Biochemist: The target is the UPF0200 protein APE_1753.1 from Aeropyrum: MASPNRLIVAVTGLPGSGKSVVARIVAEELGLEVKVMGDVVREETVRRGLEPTPENVERVARMLREELGRAAVAKLLAERLEPGRSYVLDGLRSVEEAEVLARAGWRVFIIGVYAPRKQRLERLMRRRRSGETLWEVLELRDASNIELGVGEALALSDYLIVNTGSLEDLEFEARRAARVAICGGDP

The starting nanobody, numbered sequentially, is: QVQLVESGGGSVQAGGSLRLSCAASGNISIIYAMGWFRQGPGKEREGVASIITDNGYTYYTDSVKGRFTISQDNAKNTIYLQMNSLKPEDTAMYFCAGRRDSDFGFLDPGYYDYWGRGTQVTVSS

Co-folded model of the target and the binder:
Amino acid sequence: MASPNRLIVAVTGLPGSGKSVVARIVAEELGLEVKVMGDVVREETVRRGLEPTPENVERVARMLREELGRAAVAKLLAERLEPGRSYVLDGLRSVEEAEVLARAGWRVFIIGVYAPRKQRLERLMRRRRSGETLWEVLELRDASNIELGVGEALALSDYLIVNTGSLEDLEFEARRAARVAICGGDP
Amino acid sequence: QVQLVESGGGSVQAGGSLRLSCAASGNISIIYAMGWFRQGPGKEREGVASIITDNGYTYYTDSVKGRFTISQDNAKNTIYLQMNSLKPEDTAMYFCAGRRDSDFGFLDPGYYDYWGRGTQVTVSS
Repeated sequence: MASPNRLIVAVTGLPGSGKSVVARIVAEELGLEVKVMGDVVREETVRRGLEPTPENVERVARMLREELGRAAVAKLLAERLEPGRSYVLDGLRSVEEAEVLARAGWRVFIIGVYAPRKQRLERLMRRRRSGETLWEVLELRDASNIELGVGEALALSDYLIVNTGSLEDLEFEARRAARVAICGGDP
Repeated sequence: QVQLVESGGGSVQAGGSLRLSCAASGNISIIYAMGWFRQGPGKEREGVASIITDNGYTYYTDSVKGRFTISQDNAKNTIYLQMNSLKPEDTAMYFCAGRRDSDFGFLDPGYYDYWGRGTQVTVSS
């Protein structure tokens, strides 16, 4: 199976949307490696000599934004990726990150994954933590991701998956999106 | 559609060792991370150890650091928990879990989508 050259299929979505499932299915369909944006920050946290606890990871993420700007994680990723290879990116958080990757030489195809807030909350009900309200947890995470730019990335995505059905439906749509990604931008 | 099956539980004297296994089957390609959780009588389920399947990064709760080791064999879709220097406080039902989401909270049961039925570990004085 031939891999597309210099393509990044970047997947974005709010927590609980199904974005990570989409990223993995797209990667399987295209035979590409997955890079997770959160892992880049965790790796950088370890490189700086810190345990990758949630607190330290968030602190390093903030420091990176102060040092390198809002697209800091994408800049680090671009330095670490092998030029001439294609990837799937799980967790694009802004169009600015996509622009950084494009300036670094990749054609970036953005897949947005949307699920209604009620459905994302219902998924969290199966994950319930004692002593914590599920609504407050989701609200805080949504606010953080929107502040980073996920809402704009969804609105400006090249392909939008509306995840209101079964997991099987989502997997089917992810494979279709993958095929559009390799056909839509290449001679 | 993911099934997780634990094995390796049992009874052991304090200071002893056990090795737990968890075999995953079904639609496992969407699993981002796996972990071990435990629940003692009358207690809440707590995270013990977790591993990100693609890069092998591991996380441990403080009480098991240096004593427990999580590992994986991706060819067999199996994770393990090597439990050394066991203490009576480690007595619990141990659960294997898998998650699809790449968010943080690797020791938080609320982020895990798939659960095994559990295997009992009993550590006597």

Structural biologist: The structures are computed, so every binding effect is a prediction rather than a measurement.

Biochemist: The binder's Y32, in CDR1, rests against target V36 and hydrogen-bonds to D39 and R42. What is the expected outcome of Y32F?

Structural biologist: Probably much diminished binding, with no reliable binding mode emerging. Phenylalanine keeps the ring but lacks the hydroxyl, so that group's hydrogen bonding likely matters.

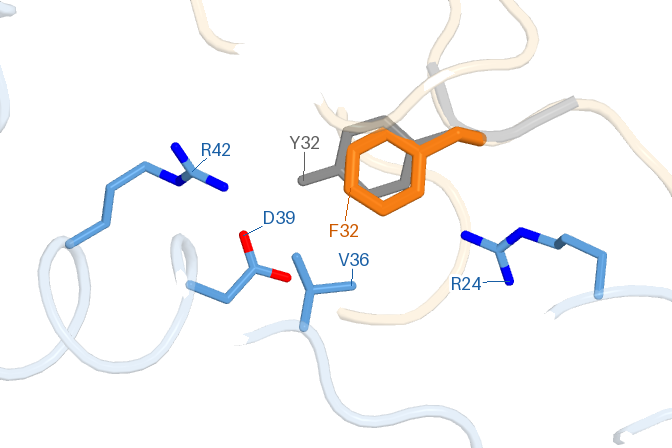
Y32F near target V36, D39 and R42, with the old side chain gray, the new one orange and target residues blue. In every panel, a dashed line is a polar contact in that particular model; the description keeps to bonds found in a majority of the models.

Biochemist: In CDR3, S102 hydrogen-bonds to target S20 and D90. Does S102L make a weaker binder?

Structural biologist: Yes, far weaker in the prediction, which cannot place the binder convincingly. This polar spot probably suits a small hydrogen-bonding residue better than a bulky, greasy one.

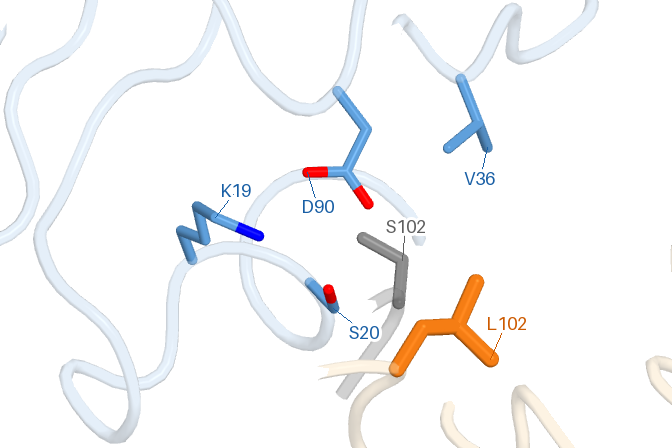
S102L near target K19, S20 and D90.

Biochemist: Y57, in CDR2, lies against target R42 and E43. Is Y57H, together with Y32E, predicted to bind more strongly?

Structural biologist: No, it appears much weaker, with no dependable pose. Glutamate removes the ring and could repel target D39, but neither swap is isolated.

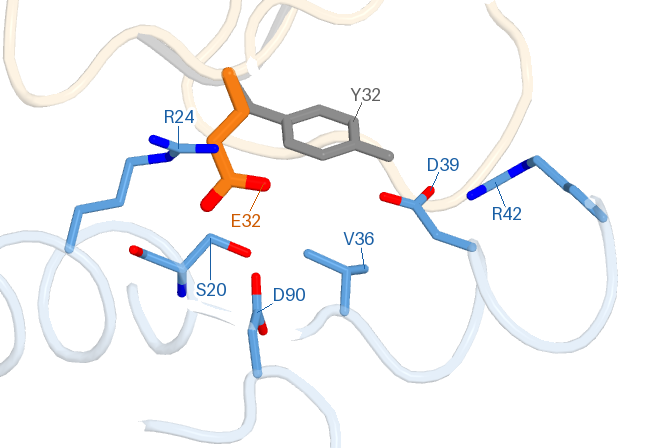
Y32E, laid onto the earlier design's pose, near target D39, R42 and D90.

Biochemist: D113, in CDR3, forms salt bridges with target R123 and R127. How does D113Y plus Y32F rank against the baseline?

Structural biologist: The baseline is predicted to bind far more strongly, and the mutant's placement is uncertain. Y32F does that alone, so we learn little about D113Y.

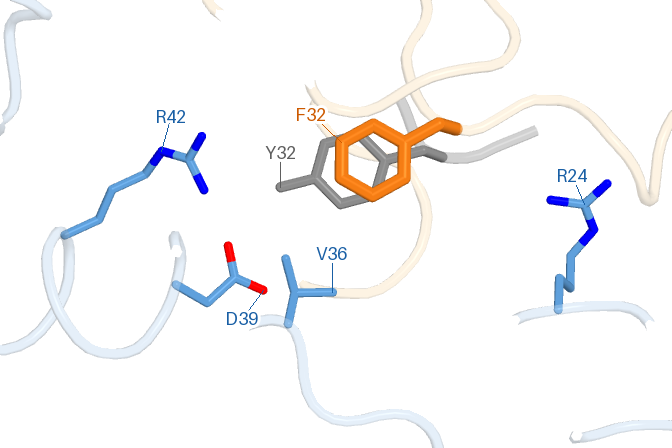
Y32F near target R24, V36, D39 and R42.

Biochemist: I30, in CDR1, touches target I25. Would I regret ordering I30W?

Structural biologist: Not really; predicted binding is about unchanged. Tryptophan reaches target V21, I25, L167 and E171, so there seems to be room, but wider contact brings no clear gain. The baseline stays.

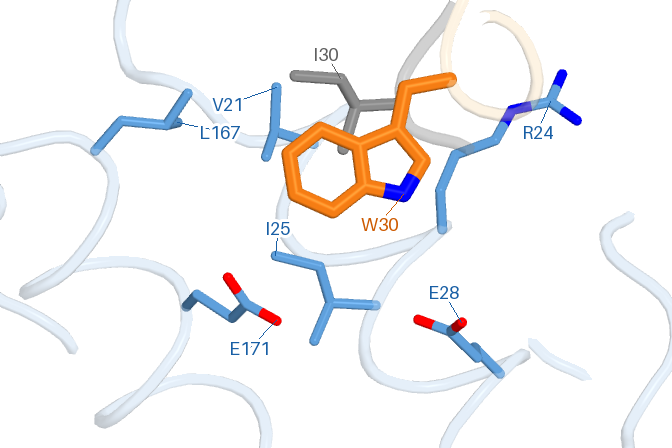
I30W near target V21, I25, L167 and E171.

Biochemist: The backbone of G110, in CDR3, hydrogen-bonds to target R127. What should I expect from G110F?

Structural biologist: Probably diminished binding. The ring meets target L124 and V137, but the backbone bond disappears. Accommodating that bulk may displace the loop.

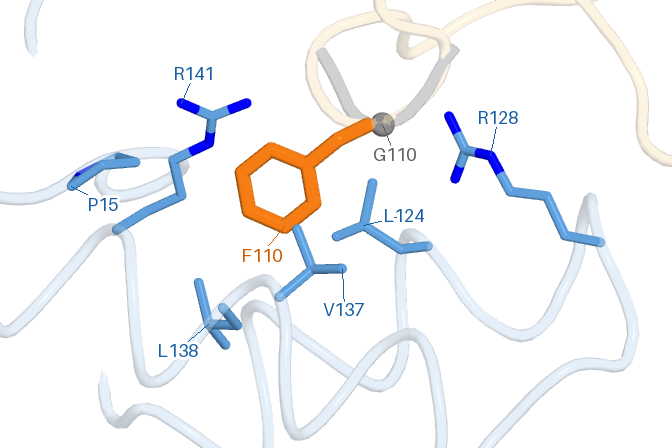
G110F near target L124 and V137, with the old binder laid onto the new pose.

Biochemist: Back at Y32, with its bonds to target D39 and R42, does Y32W weaken binding?

Structural biologist: Yes, greatly in the model, and no trustworthy pose remains. The larger indole can donate a hydrogen bond, but presumably cannot reproduce tyrosine's geometry.

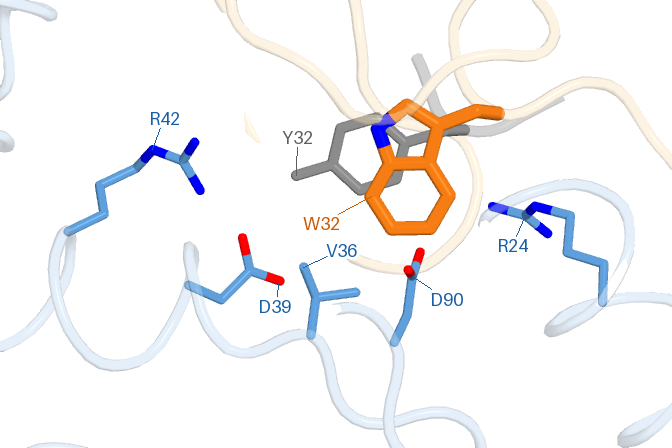
Y32W near target V36, D39 and R42.

Biochemist: Is G110R, at the glycine bonded to target R127, predicted to bind more strongly?

Structural biologist: No, it appears much weaker. The backbone bond is gone, and arginine sits against target R127 and R129. Repulsion from R129 probably compounds the cost of its size.

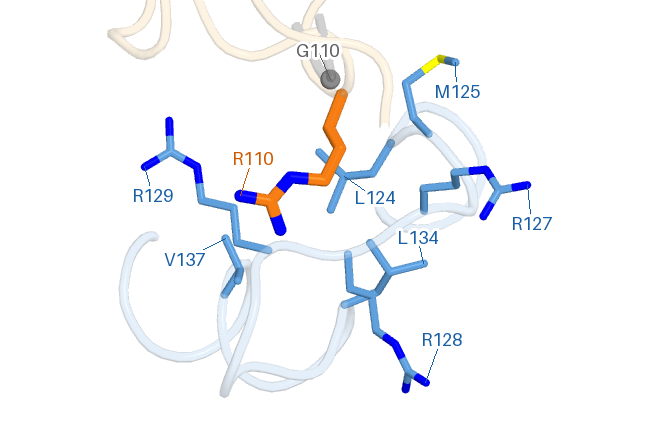
G110R near target R127, R128 and R129.

Biochemist: G110A with D113S changes both binder residues that bond to target R127. Which ranks higher, mutant or baseline?

Structural biologist: The baseline, by a large predicted margin. A110 only grazes target L124, R129 and L134, and S113 only brushes R123 and R126. The binder's W115 now meets target R127, but the backbone bond and salt bridges are lost. This pair alone cannot tell us which swap is responsible.

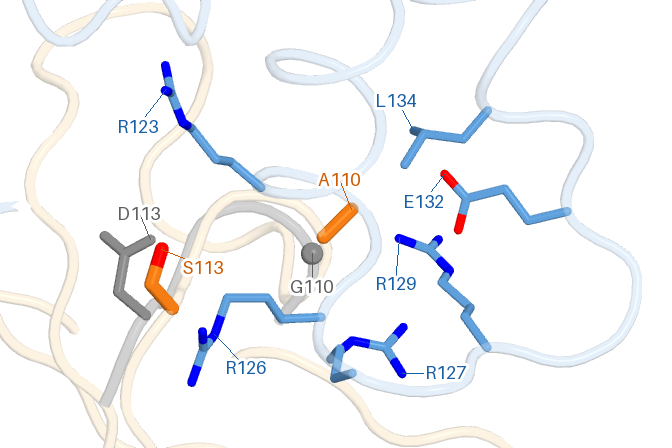
G110A and D113S near target R123, R126, R127 and R129.

Biochemist: Would I regret ordering G110A alone, at that same backbone contact?

Structural biologist: No, predicted binding improves, and this becomes the baseline. Alanine keeps the bond to target R127, and its methyl may steady the loop without crowding it. That points to D113S as the previous mutant's problem, probably through the lost salt bridges.

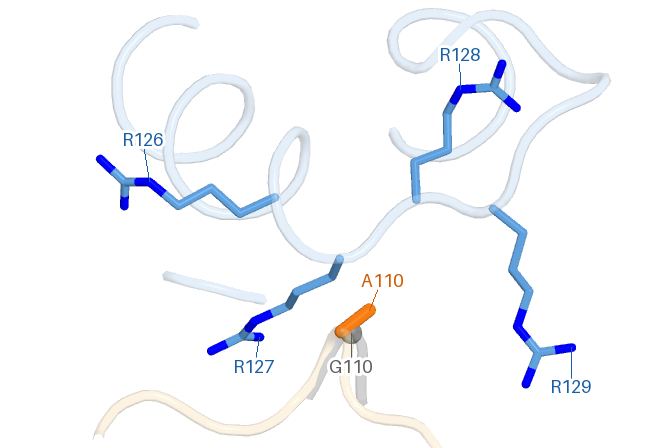
G110A near target R126, R127, R128 and R129.

Biochemist: Y59, in CDR2, only skims target R42 and P52, while Y32 still bonds to D39 and R42. What is expected from Y32F with Y59K?

Structural biologist: Probably much diminished binding, without a credible pose. The missing Y32 hydroxyl could explain it all, leaving the lysine's effect unknown.

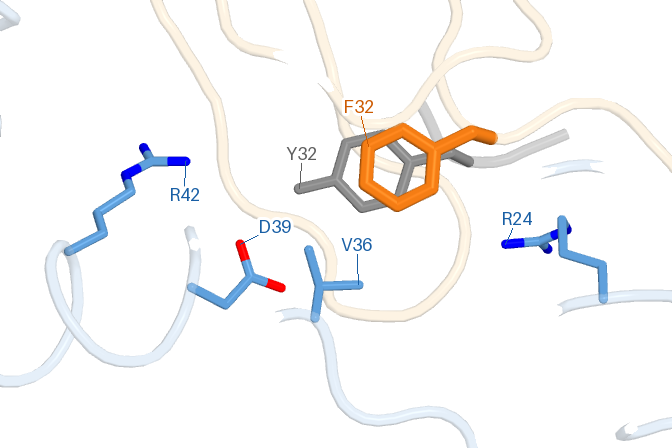
Y32F beside target V36, D39 and R42.

Biochemist: Does I30V, trimming the residue against target I25, make a weaker binder?

Structural biologist: Yes, it is predicted weaker. Valine touches target V21 instead, and the binder's Y59 settles against target P52. Since tryptophan is tolerated, reaching I25 may be what counts.

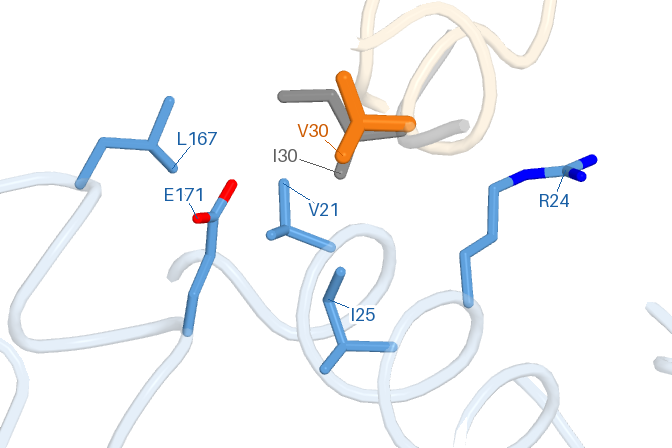
I30V near target V21 and I25.

Biochemist: G105, in CDR3, has no consistent target contact. Is G105E predicted to bind more strongly?

Structural biologist: Yes, it appears stronger, and joins G110A in the baseline. Glutamate forms a salt bridge with target R141, plausibly putting an idle position to work against a basic surface.

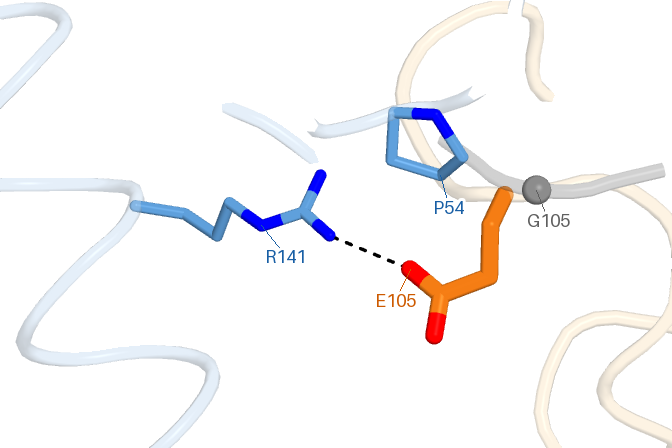
G105E near target P54 and R141.

Biochemist: Y57 now contacts target E43 and V46, while Y59 hardly reaches R42 and P52. How does Y57I with Y59L rank?

Structural biologist: The mutant appears stronger than the baseline, and both swaps carry forward. I57 nestles against target R42, E43, V46 and P52, and L59 against E51 and T53. The binder's Y32 and I52 gain packing against target D39, and its N55 bonds to target E43. Meanwhile, binder S29 and Y112 lose backbone bonds to target R24 and R127 respectively, and binder I30 leaves target L167. Smaller aliphatic side chains may seat CDR2 more snugly, though neither swap earns separate credit.

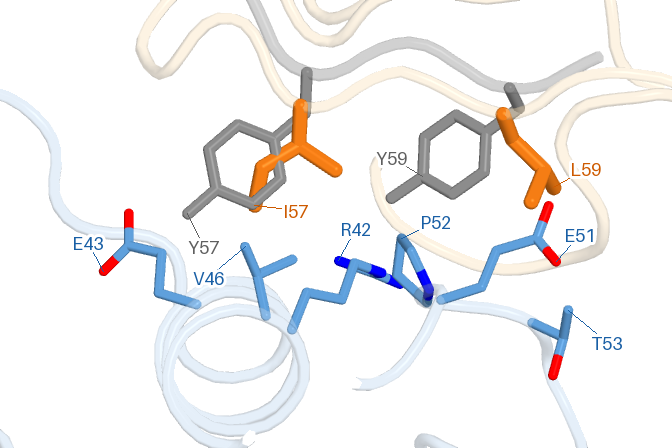
Y57I and Y59L near target R42, E43, V46, E51, P52 and T53.

Biochemist: Y111, in CDR3, leans on target L124. Would I regret ordering Y111F?

Structural biologist: Not really; predicted binding is comparable, and the baseline keeps tyrosine. Phenylalanine preserves the L124 contact, so this hydroxyl, unlike that of Y32, seems dispensable.

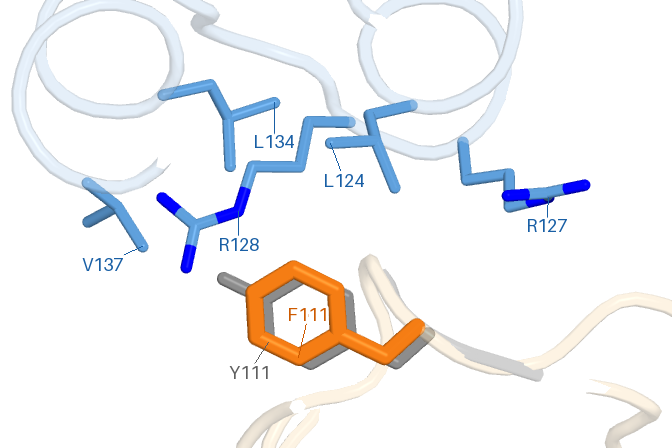
Y111F near target L124 and V137.

Biochemist: D103, in CDR3, touches target P15 and forms a salt bridge with K19, while I30 contacts target I25. What is the expected outcome of I30P with D103N?

Structural biologist: Probably diminished binding, so the baseline stands. Proline merely grazes target R24, asparagine offers K19 only a neutral hydrogen bond, and the binder's N27 loses its bond to target E171. Lost packing, lost charge or both could be responsible.

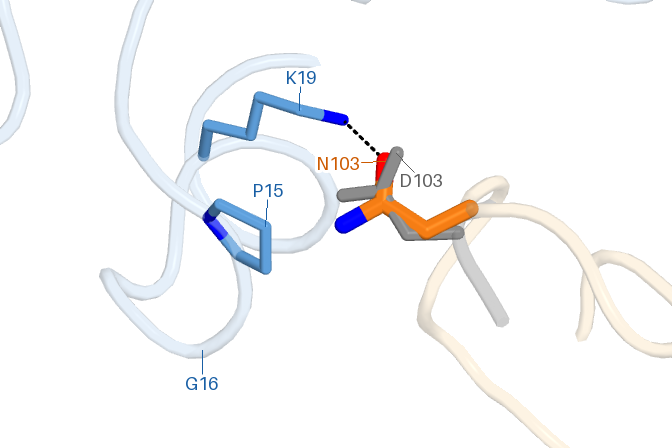
D103N near target P15, G16 and K19.

Biochemist: Which design comes out best overall?

Structural biologist: The one carrying Y57I, Y59L, G105E and G110A, predicted to bind far better than the start, with a confidently modelled interface: QVQLVESGGGSVQAGGSLRLSCAASGNISIIYAMGWFRQGPGKEREGVASIITDNGITLYTDSVKGRFTISQDNAKNTIYLQMNSLKPEDTAMYFCAGRRDSDFEFLDPAYYDYWGRGTQVTVSS

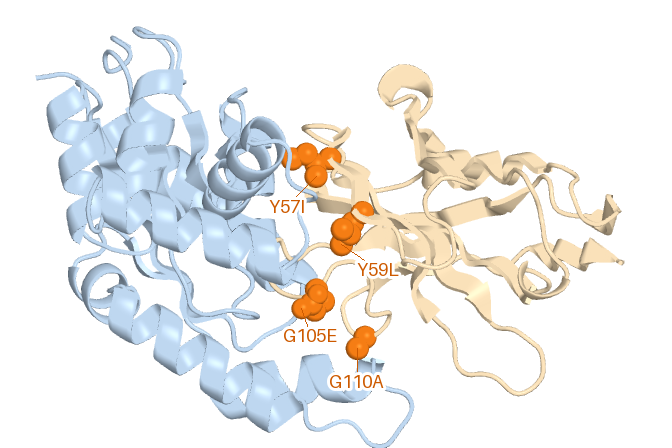
The whole final complex, with the target pale blue, the binder pale orange and side chains that differ from the start as orange spheres.

Biochemist: So what does this target want from a binder?

Structural biologist: The predictions favor keeping two polar anchors: Y32 for target D39 and R42, and S102 for target K19, S20 and D90. They favor acidic CDR3 residues facing the target's basic ones, above all D113 against R123 and R127, and possibly D103 against K19. Glutamate is favored at binder position 105, although in the final model it lies against target P54, so its R141 salt bridge is an uncertain explanation.

Elsewhere they favor hydrophobic side chains of the appropriate size: alanine at 110, preserving the backbone bond to target R127; isoleucine and leucine together at 57 and 59; enough length at 30 to reach target I25; and tyrosine or phenylalanine at 111 against target L124. They argue against replacing Y32, putting leucine at 102, shortening I30, removing the charge at 113, or placing bulk, especially positively charged bulk, at 110.